# Reshaping a minibinder's interface with a DUF7674 protein

The target was a DUF7674 family protein from Bacillales: MIQKHEVIDLFLSACPSYKERWLHFVSETYDDSEEHLPYIDVSDFAQHVDELYQQQKLTEFPMIFEVLEMLHINGDDYVKELTTIGFLESLQVVKFQAQLNI

The starting design was a 75-residue minibinder: NSNAVFAEFLGKLLMSLADRYAEEGNPKTAELIEELKEIAEIFEDMAENPEDYTQADMAEELEEAIEILREILAQ

In silico complex, binder last:
Amino acid sequence: MIQKHEVIDLFLSACPSYKERWLHFVSETYDDSEEHLPYIDVSDFAQHVDELYQQQKLTEFPMIFEVLEMLHINGDDYVKELTTIGFLESLQVVKFQAQLNI
Amino acid sequence: NSNAVFAEFLGKLLMSLADRYAEEGNPKTAELIEELKEIAEIFEDMAENPEDYTQADMAEELEEAIEILREILAQ
Repeated sequence: MIQKHEVIDLFLSACPSYKERWLHFVSETYDDSEEHLPYIDVSDFAQHVDELYQQQKLTEFPMIFEVLEMLHINGDDYVKELTTIGFLESLQVVKFQAQLNI
Repeated sequence: NSNAVFAEFLGKLLMSLADRYAEEGNPKTAELIEELKEIAEIFEDMAENPEDYTQADMAEELEEAIEILREILAQ
């Protein structure tokens, strides 16, 4: 089964445009000794996906959907919840936080 | 309209997940899956008619979808 530490690498494979944002996010969020918080990592990915959709940059979306489905099929119980429910909750936060900042 | 674009993505995602859960053939989740499809259809309507819905409407429907998914995963 796919474990929580493998999830971001799968998203990076499906969504190469996320790589630059991911590296910046990691440098601002963690130091070298910190353990990653998977729900926070998935939240940053969700923000990138929302930006791609708003810009109508949809070429990576088929692979993003396939990875979400694969993680749900082959992921452990934590990963199934993280990549389905955690991803969706992150989209909800991104949508409302963007409204408040405007 | 960013709300319409967001609703379209959510509707497509929720419908795809509902179809995947339905393929498992678990009778304990069948009603939950139909409820999830109903929410996916509401997002589809939001995408087509964004002026009929508010941000609060989207947040409420998404919260319901998340709870349904939690129940499906608990089975």

The site was a largely helical surface with a hydrophobic core and charged edges. Binder helix 1 lay across target residues Y53, F61 and F65 and continued toward E69 and H72, while helix 3 covered target I85, L88, E89 and Q92. Every structure and every effect on binding here was computed, not measured.

Each trial modified the parent sequence, meaning the best design so far, and was compared with it. Substitutions always refer to the binder.

## Trial 1: L13K+Y21N+I66V

In helix 1, L13 rested on target F65 and Y21 hydrogen-bonded to target H72; in helix 3, I66 met target L88 and E89. Replacing all three brought a large predicted loss, with no reliable pose. Removing nonpolar surface from both helices may have been responsible, but no single substitution could be blamed.

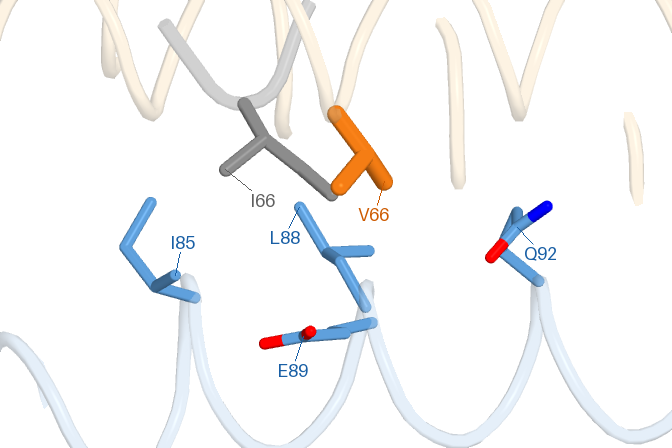
I66V, with the old side chain in gray, the new one in orange, and target I85, L88, E89 and Q92 in blue. Dashes in these pictures mark polar contacts in a single prediction; the text counts only contacts that most of the models share.

## Trial 2: K12V+L13V+L62M

Binder K12 had no consistent partner, whereas L13 touched target F65 and L62 touched target Q92. The modelled interaction got weaker, and the variant was discarded. Its placement was uncertain, so the idea that valine at position 13 fell short of the target remained a guess.

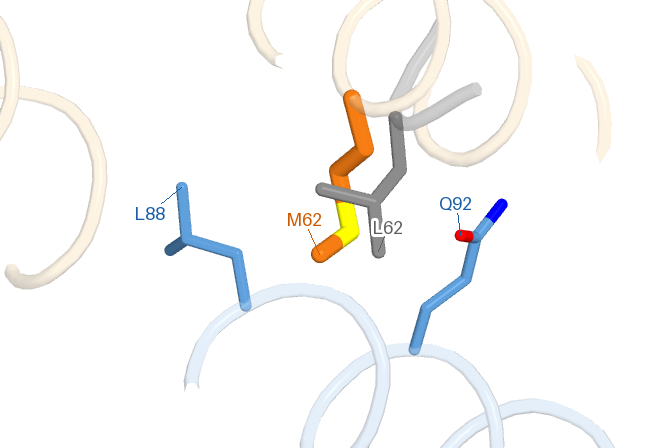
L62M beside target L88 and Q92.

## Trial 3: Q55M

Q55, early in helix 3, lay against target Q99. Methionine left predicted binding about the same and was not kept. It additionally reached target K95 and F96, suggesting that extra packing at this edge was worth little.

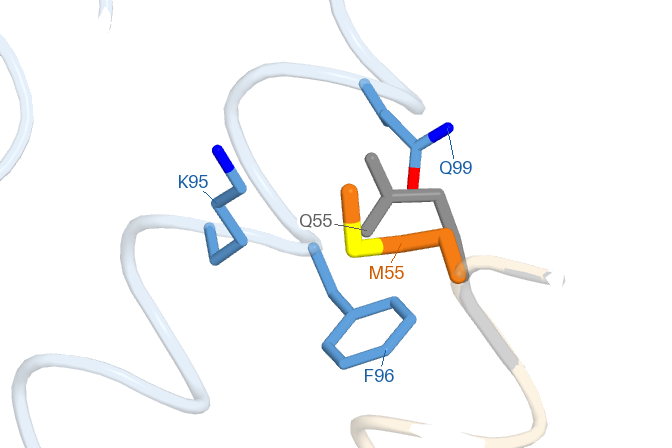
Q55M near target K95, F96 and Q99, with the old binder laid onto the new pose.

## Trial 4: E63D

E63 in helix 3 only grazed target Q92. Shortening it made no appreciable difference to the prediction, so the parent sequence stood. Aspartate formed a hydrogen bond to target Q92, but such bonds often gain little because they replace bonds to water.

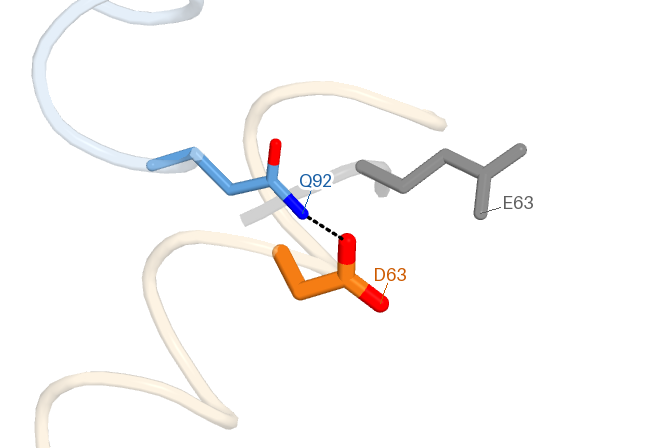
E63D beside target Q92.

## Trial 5: F9W+L17M+L62M

Binder F9 sat among target Y53, F61, F65 and F87; L17 brushed target T84, and L62 met target Q92. The modelled interaction was essentially unchanged, and the set was dropped. W9 hydrogen-bonded to the backbone of target F61, M17 packed against target H72, T84 and L88, and M62 added target L91. Benefits and costs may have cancelled.

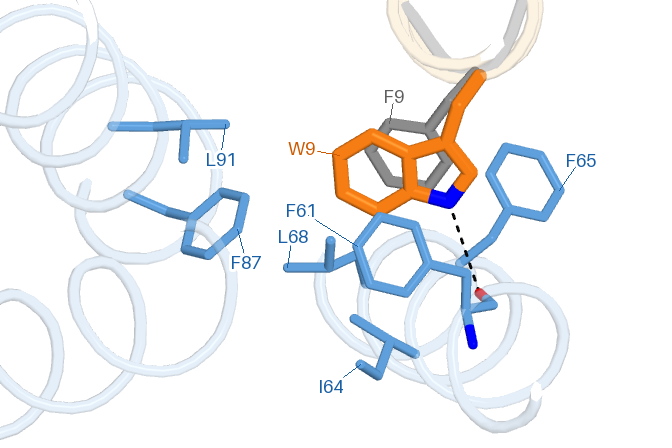
F9W among target F61, I64, F65, L68, F87 and L91, with the old binder laid onto the new pose.

## Trial 6: R20E

R20 in helix 1 leaned on target E69 and I73. Reversing its charge was predicted to be neutral, and arginine stayed. E20 lay against target H72 and I73, suggesting that this position could accommodate either charge by changing neighbors.

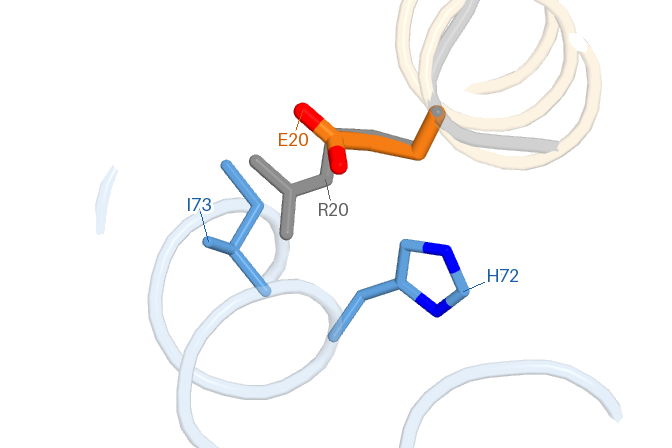
R20E near target H72 and I73, with the old binder laid onto the new pose.

## Trial 7: L10W

L10 in helix 1 made only glancing contact with target L88 and L91. The tryptophan variant was expected to be a weaker binder and was rejected. No dependable pose emerged; perhaps the lightly contacted spot had no room for so large a ring.

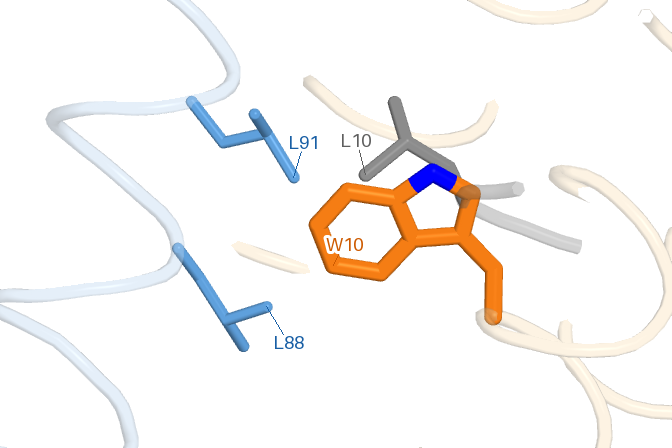
L10W beside target L88 and L91.

## Trial 8: S16R

S16 in helix 1 hydrogen-bonded to target E69. Arginine produced a predicted gain and entered the parent sequence. It formed salt bridges with target E66 and E69 and packed against target F65. Its length and positive charge probably suited this acidic patch bordering the hydrophobic core.

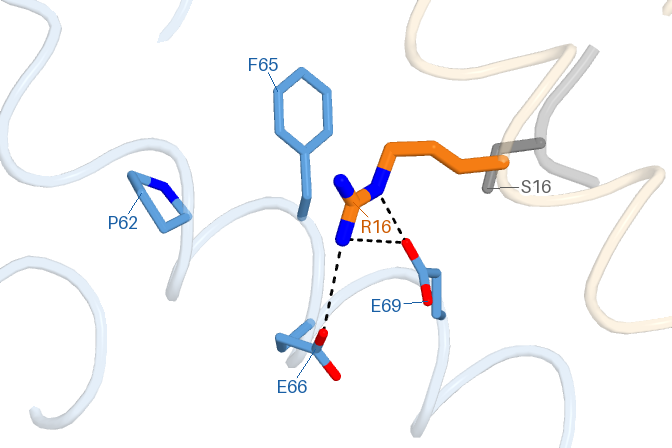
S16R with target P62, F65, E66 and E69.

## Trial 9: F6L

F6 in helix 1 touched target L91, K95 and F96. With leucine the modelled interaction weakened, so phenylalanine remained. L6 met target Y53 instead, while binder V5 and E8 lost their contacts with target Q54 and Y53, respectively. The shorter, branched side chain may have fitted poorly and unsettled its neighbors.

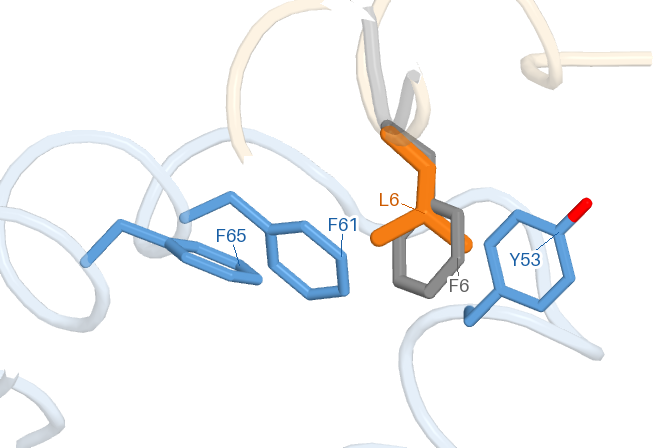
F6L near target Y53, F61 and F65, with the old binder laid onto the new pose.

## Trial 10: E8R+R16Y+M58Y

Binder E8 hydrogen-bonded to target Y53, R16 paired with target E66 and E69, and M58 in helix 3 touched target F96. A large predicted loss ruled out this combination. The variant could not be placed reliably. Losing the arginine's salt bridges was a plausible contributor, though it was not isolated here.

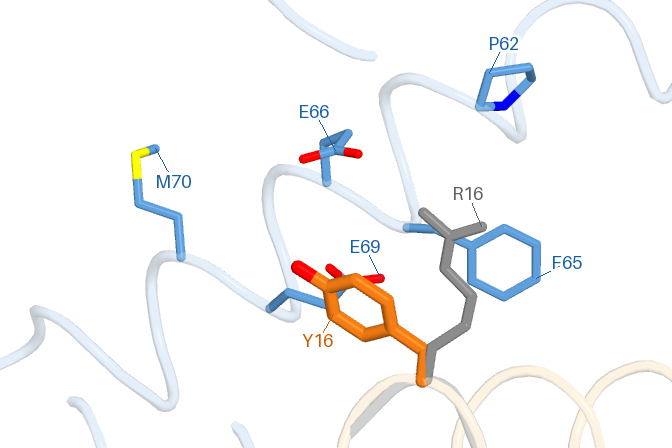
R16Y near target P62, F65, E66, E69 and M70, with the variant laid onto the earlier design's pose.

## Trial 11: F9E+R20Y+M58I

Binder F9 nestled in a hydrophobic cluster including target Y53, F61, F65 and F87. R20 made salt bridges with target E66 and E69, and M58 met target F96. The modelled interaction got stronger, and all three substitutions were carried forward.

The binder shifted its pose. E9 lay against target P62 and F65, Y20 rested on target I73, and I58 skimmed target Y53. Near the binder's N terminus, S2 gained target Y53 and L58, and N3 hydrogen-bonded to target Y53. The new seating may have outweighed the lost aromatic packing and salt bridges.

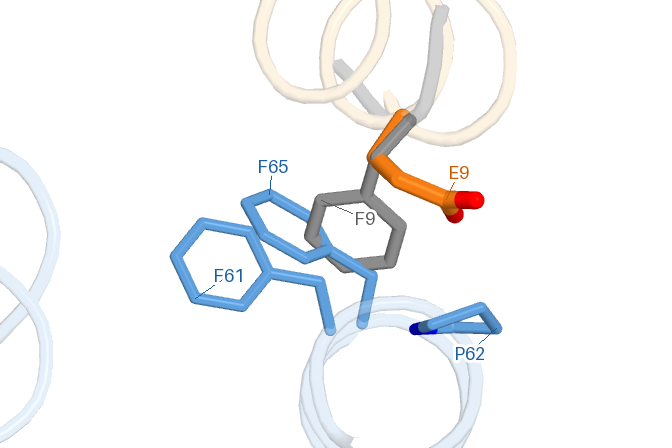
F9E near target F61, P62 and F65, with the old binder laid onto the new pose.

## Trial 12: L69Y

L69 in helix 3 abutted target T84. Tyrosine gave a predicted loss and was not retained. It still touched target T84, but binder L73 lost target H72 and K80, suggesting that the larger ring pushed this end of the helix away.

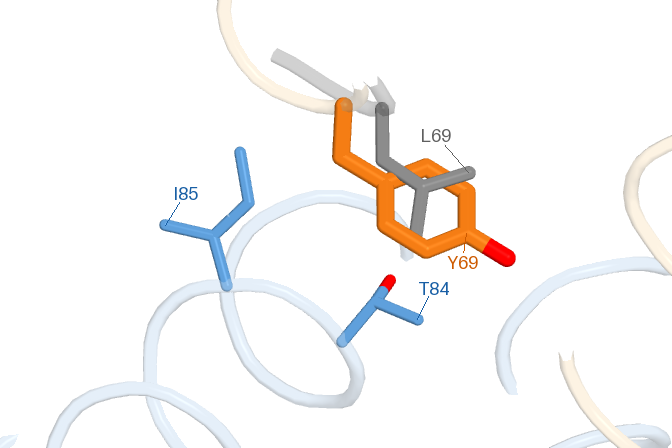
L69Y beside target T84 and I85.

## Trial 13: L73Q

L73, near the end of helix 3, packed against target H72 and K80. The variant was expected to be a much weaker binder, so leucine stayed. Glutamine kept target H72 and hydrogen-bonded to target T84 but no longer met target K80. A polar bond apparently could not replace leucine's nonpolar packing.

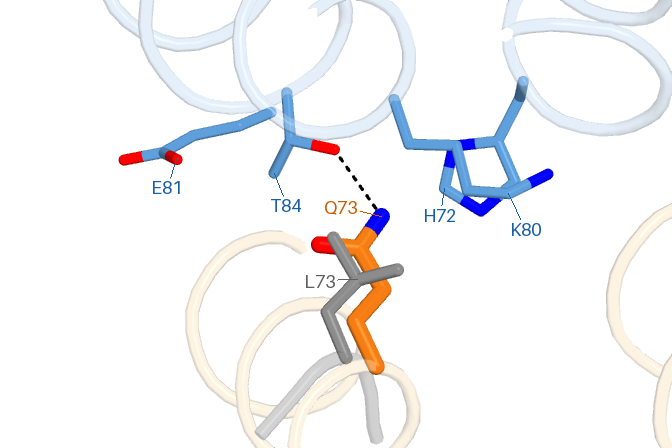
L73Q with target H72, K80, E81 and T84.

## Trial 14: E9F

Binder E9 touched target P62 and F65, and this substitution restored the original phenylalanine. The modelled interaction became far weaker, and glutamate was kept. F9 packed against target F65 and L68, while binder S2 lost target L58 and binder L73 lost target H72 and K80. The reversal showed that glutamate mattered in this background, possibly by letting both ends of the interface settle.

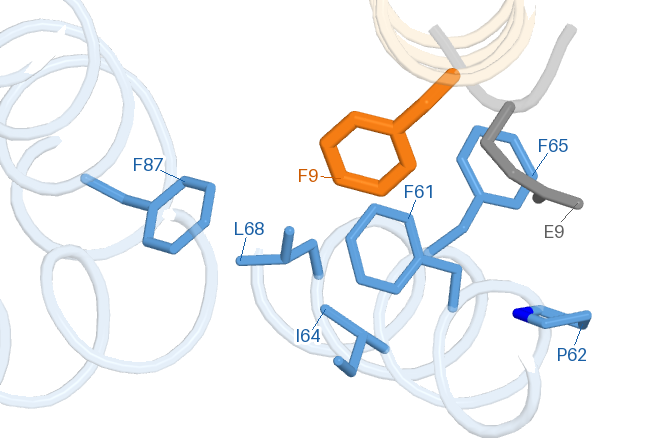
E9F among target F61, P62, I64, F65, L68 and F87.

## Trial 15: F6M

In the shifted pose, binder F6 sat among target Y53, F61, F65 and L91. Methionine brought a large predicted gain and joined the parent sequence. It kept the same partners, while binder S2 gained target Q56 and binder V5 gained target F61. These modest contact changes hardly explained the size of the effect. A flexible, unbranched chain may have fitted the pocket better than a rigid ring.

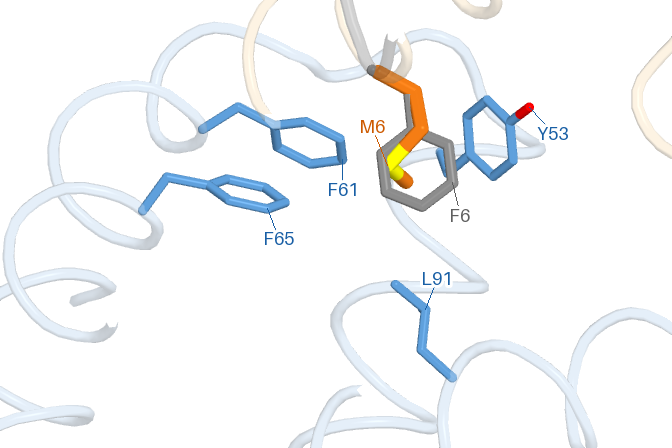
F6M among target Y53, F61, F65 and L91.

## Trial 16: E9K+L10Y+I66K

Binder E9 contacted target F61 and F65, L10 touched target F65, and I66 met target L88 and E89. Predicted binding fell sharply, and the parent sequence was unchanged. With no trustworthy pose, the cause was unresolved: lysines beside hydrophobic surface and added bulk at position 10 were both candidates.

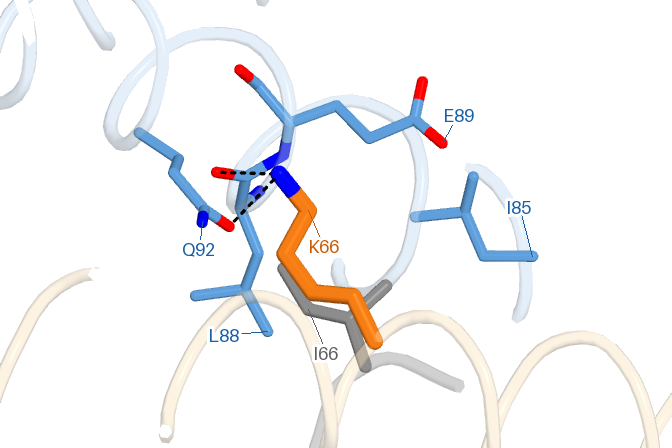
I66K beside target I85, L88, E89 and Q92.

## Trial 17: R16E

Binder R16 formed a salt bridge with target E69. Charge reversal caused a large predicted loss and was rejected. E16 remained against target E69, placing two negative charges together. Repulsion had probably replaced attraction, consistent with the earlier benefit of arginine here.

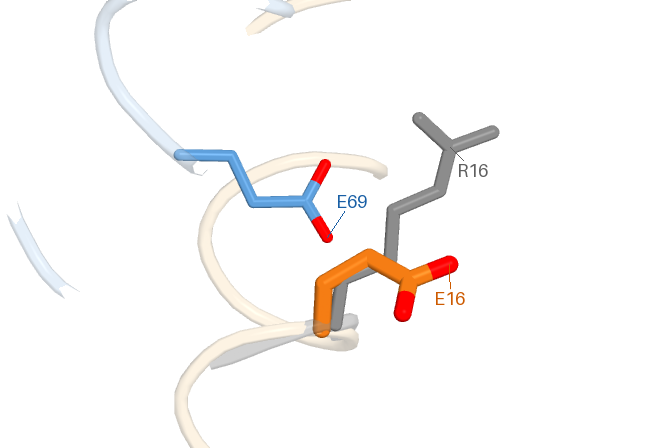
R16E beside target E69.

## Trial 18: L13R

Binder L13 was surrounded by target F65, L68, E69 and L88. The modelled interaction held roughly steady, and leucine was retained. Arginine gave up target L68 and L88 but still touched F65, formed a salt bridge with target E69 and hydrogen-bonded to the backbone of target P62. The polar contacts seemed to offset the lost packing.

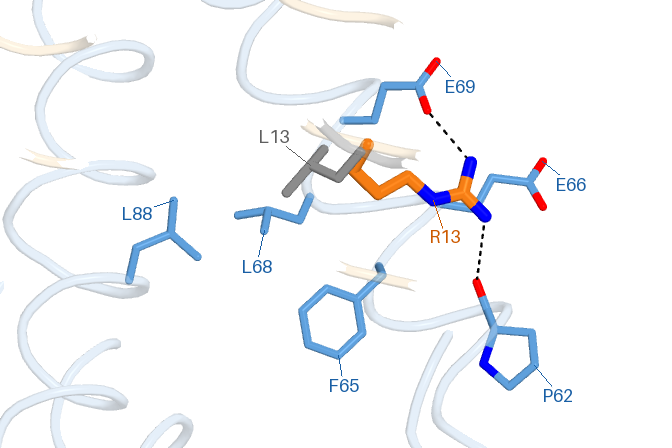
L13R with target P62, F65, E66, L68, E69 and L88.

## Trial 19: E9I+R16Y+Y21E

Along helix 1, E9 touched target F61 and F65, R16 paired with target E69, and Y21 hydrogen-bonded to target H72. The variant was expected to bind far more weakly and was set aside. It had no convincing pose, and any of the three substitutions could have contributed by removing an established interaction.

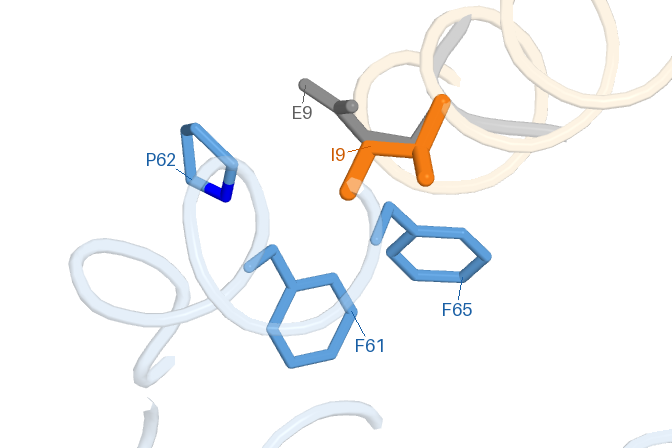
E9I near target F61, P62 and F65, with the variant laid onto the earlier design's pose.

## What this target wants from a binder

The best design came from trial 15, carried F6M+F9E+S16R+R20Y+M58I, and had a confidently modelled interface. It was expected to be a much stronger binder than the starting design.

Its sequence was: NSNAVMAEELGKLLMRLADYYAEEGNPKTAELIEELKEIAEIFEDMAENPEDYTQADIAEELEEAIEILREILAQ

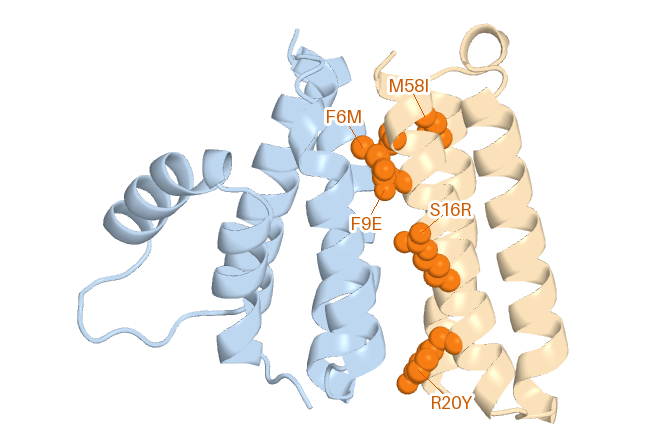
The final complex, with the target in pale blue, the binder in pale orange, and side chains that differ from the start as orange spheres.

On binder helix 1, the predictions favored flexible methionine at position 6, in the pocket of target Y53, F61, F65 and L91, and positively charged arginine at position 16, opposite target E69. In the shifted pose they preferred glutamate to phenylalanine at position 9, despite its aromatic neighbors. Position 13 accepted leucine or arginine against target F65. Binder Y21 kept its hydrogen bond to target H72, but its contribution, like those of R20Y and M58I, was never isolated.

On helix 3, the predictions favored leucine at position 73, against target H72, K80 and I85, and leucine over tyrosine at position 69. Binder I66 covered target L88 and E89, though it was only ever replaced alongside other residues. Extra contacts from positions 55 and 63 brought no predicted gain.

The models argued against a negative charge at binder position 16, polar glutamine at 73 and bulky rings at 10 or 69, and, in the earlier pose, against branched leucine at 6. Overall, they favored a close fit on the target's hydrophobic core and a complementary charge at its acidic edge.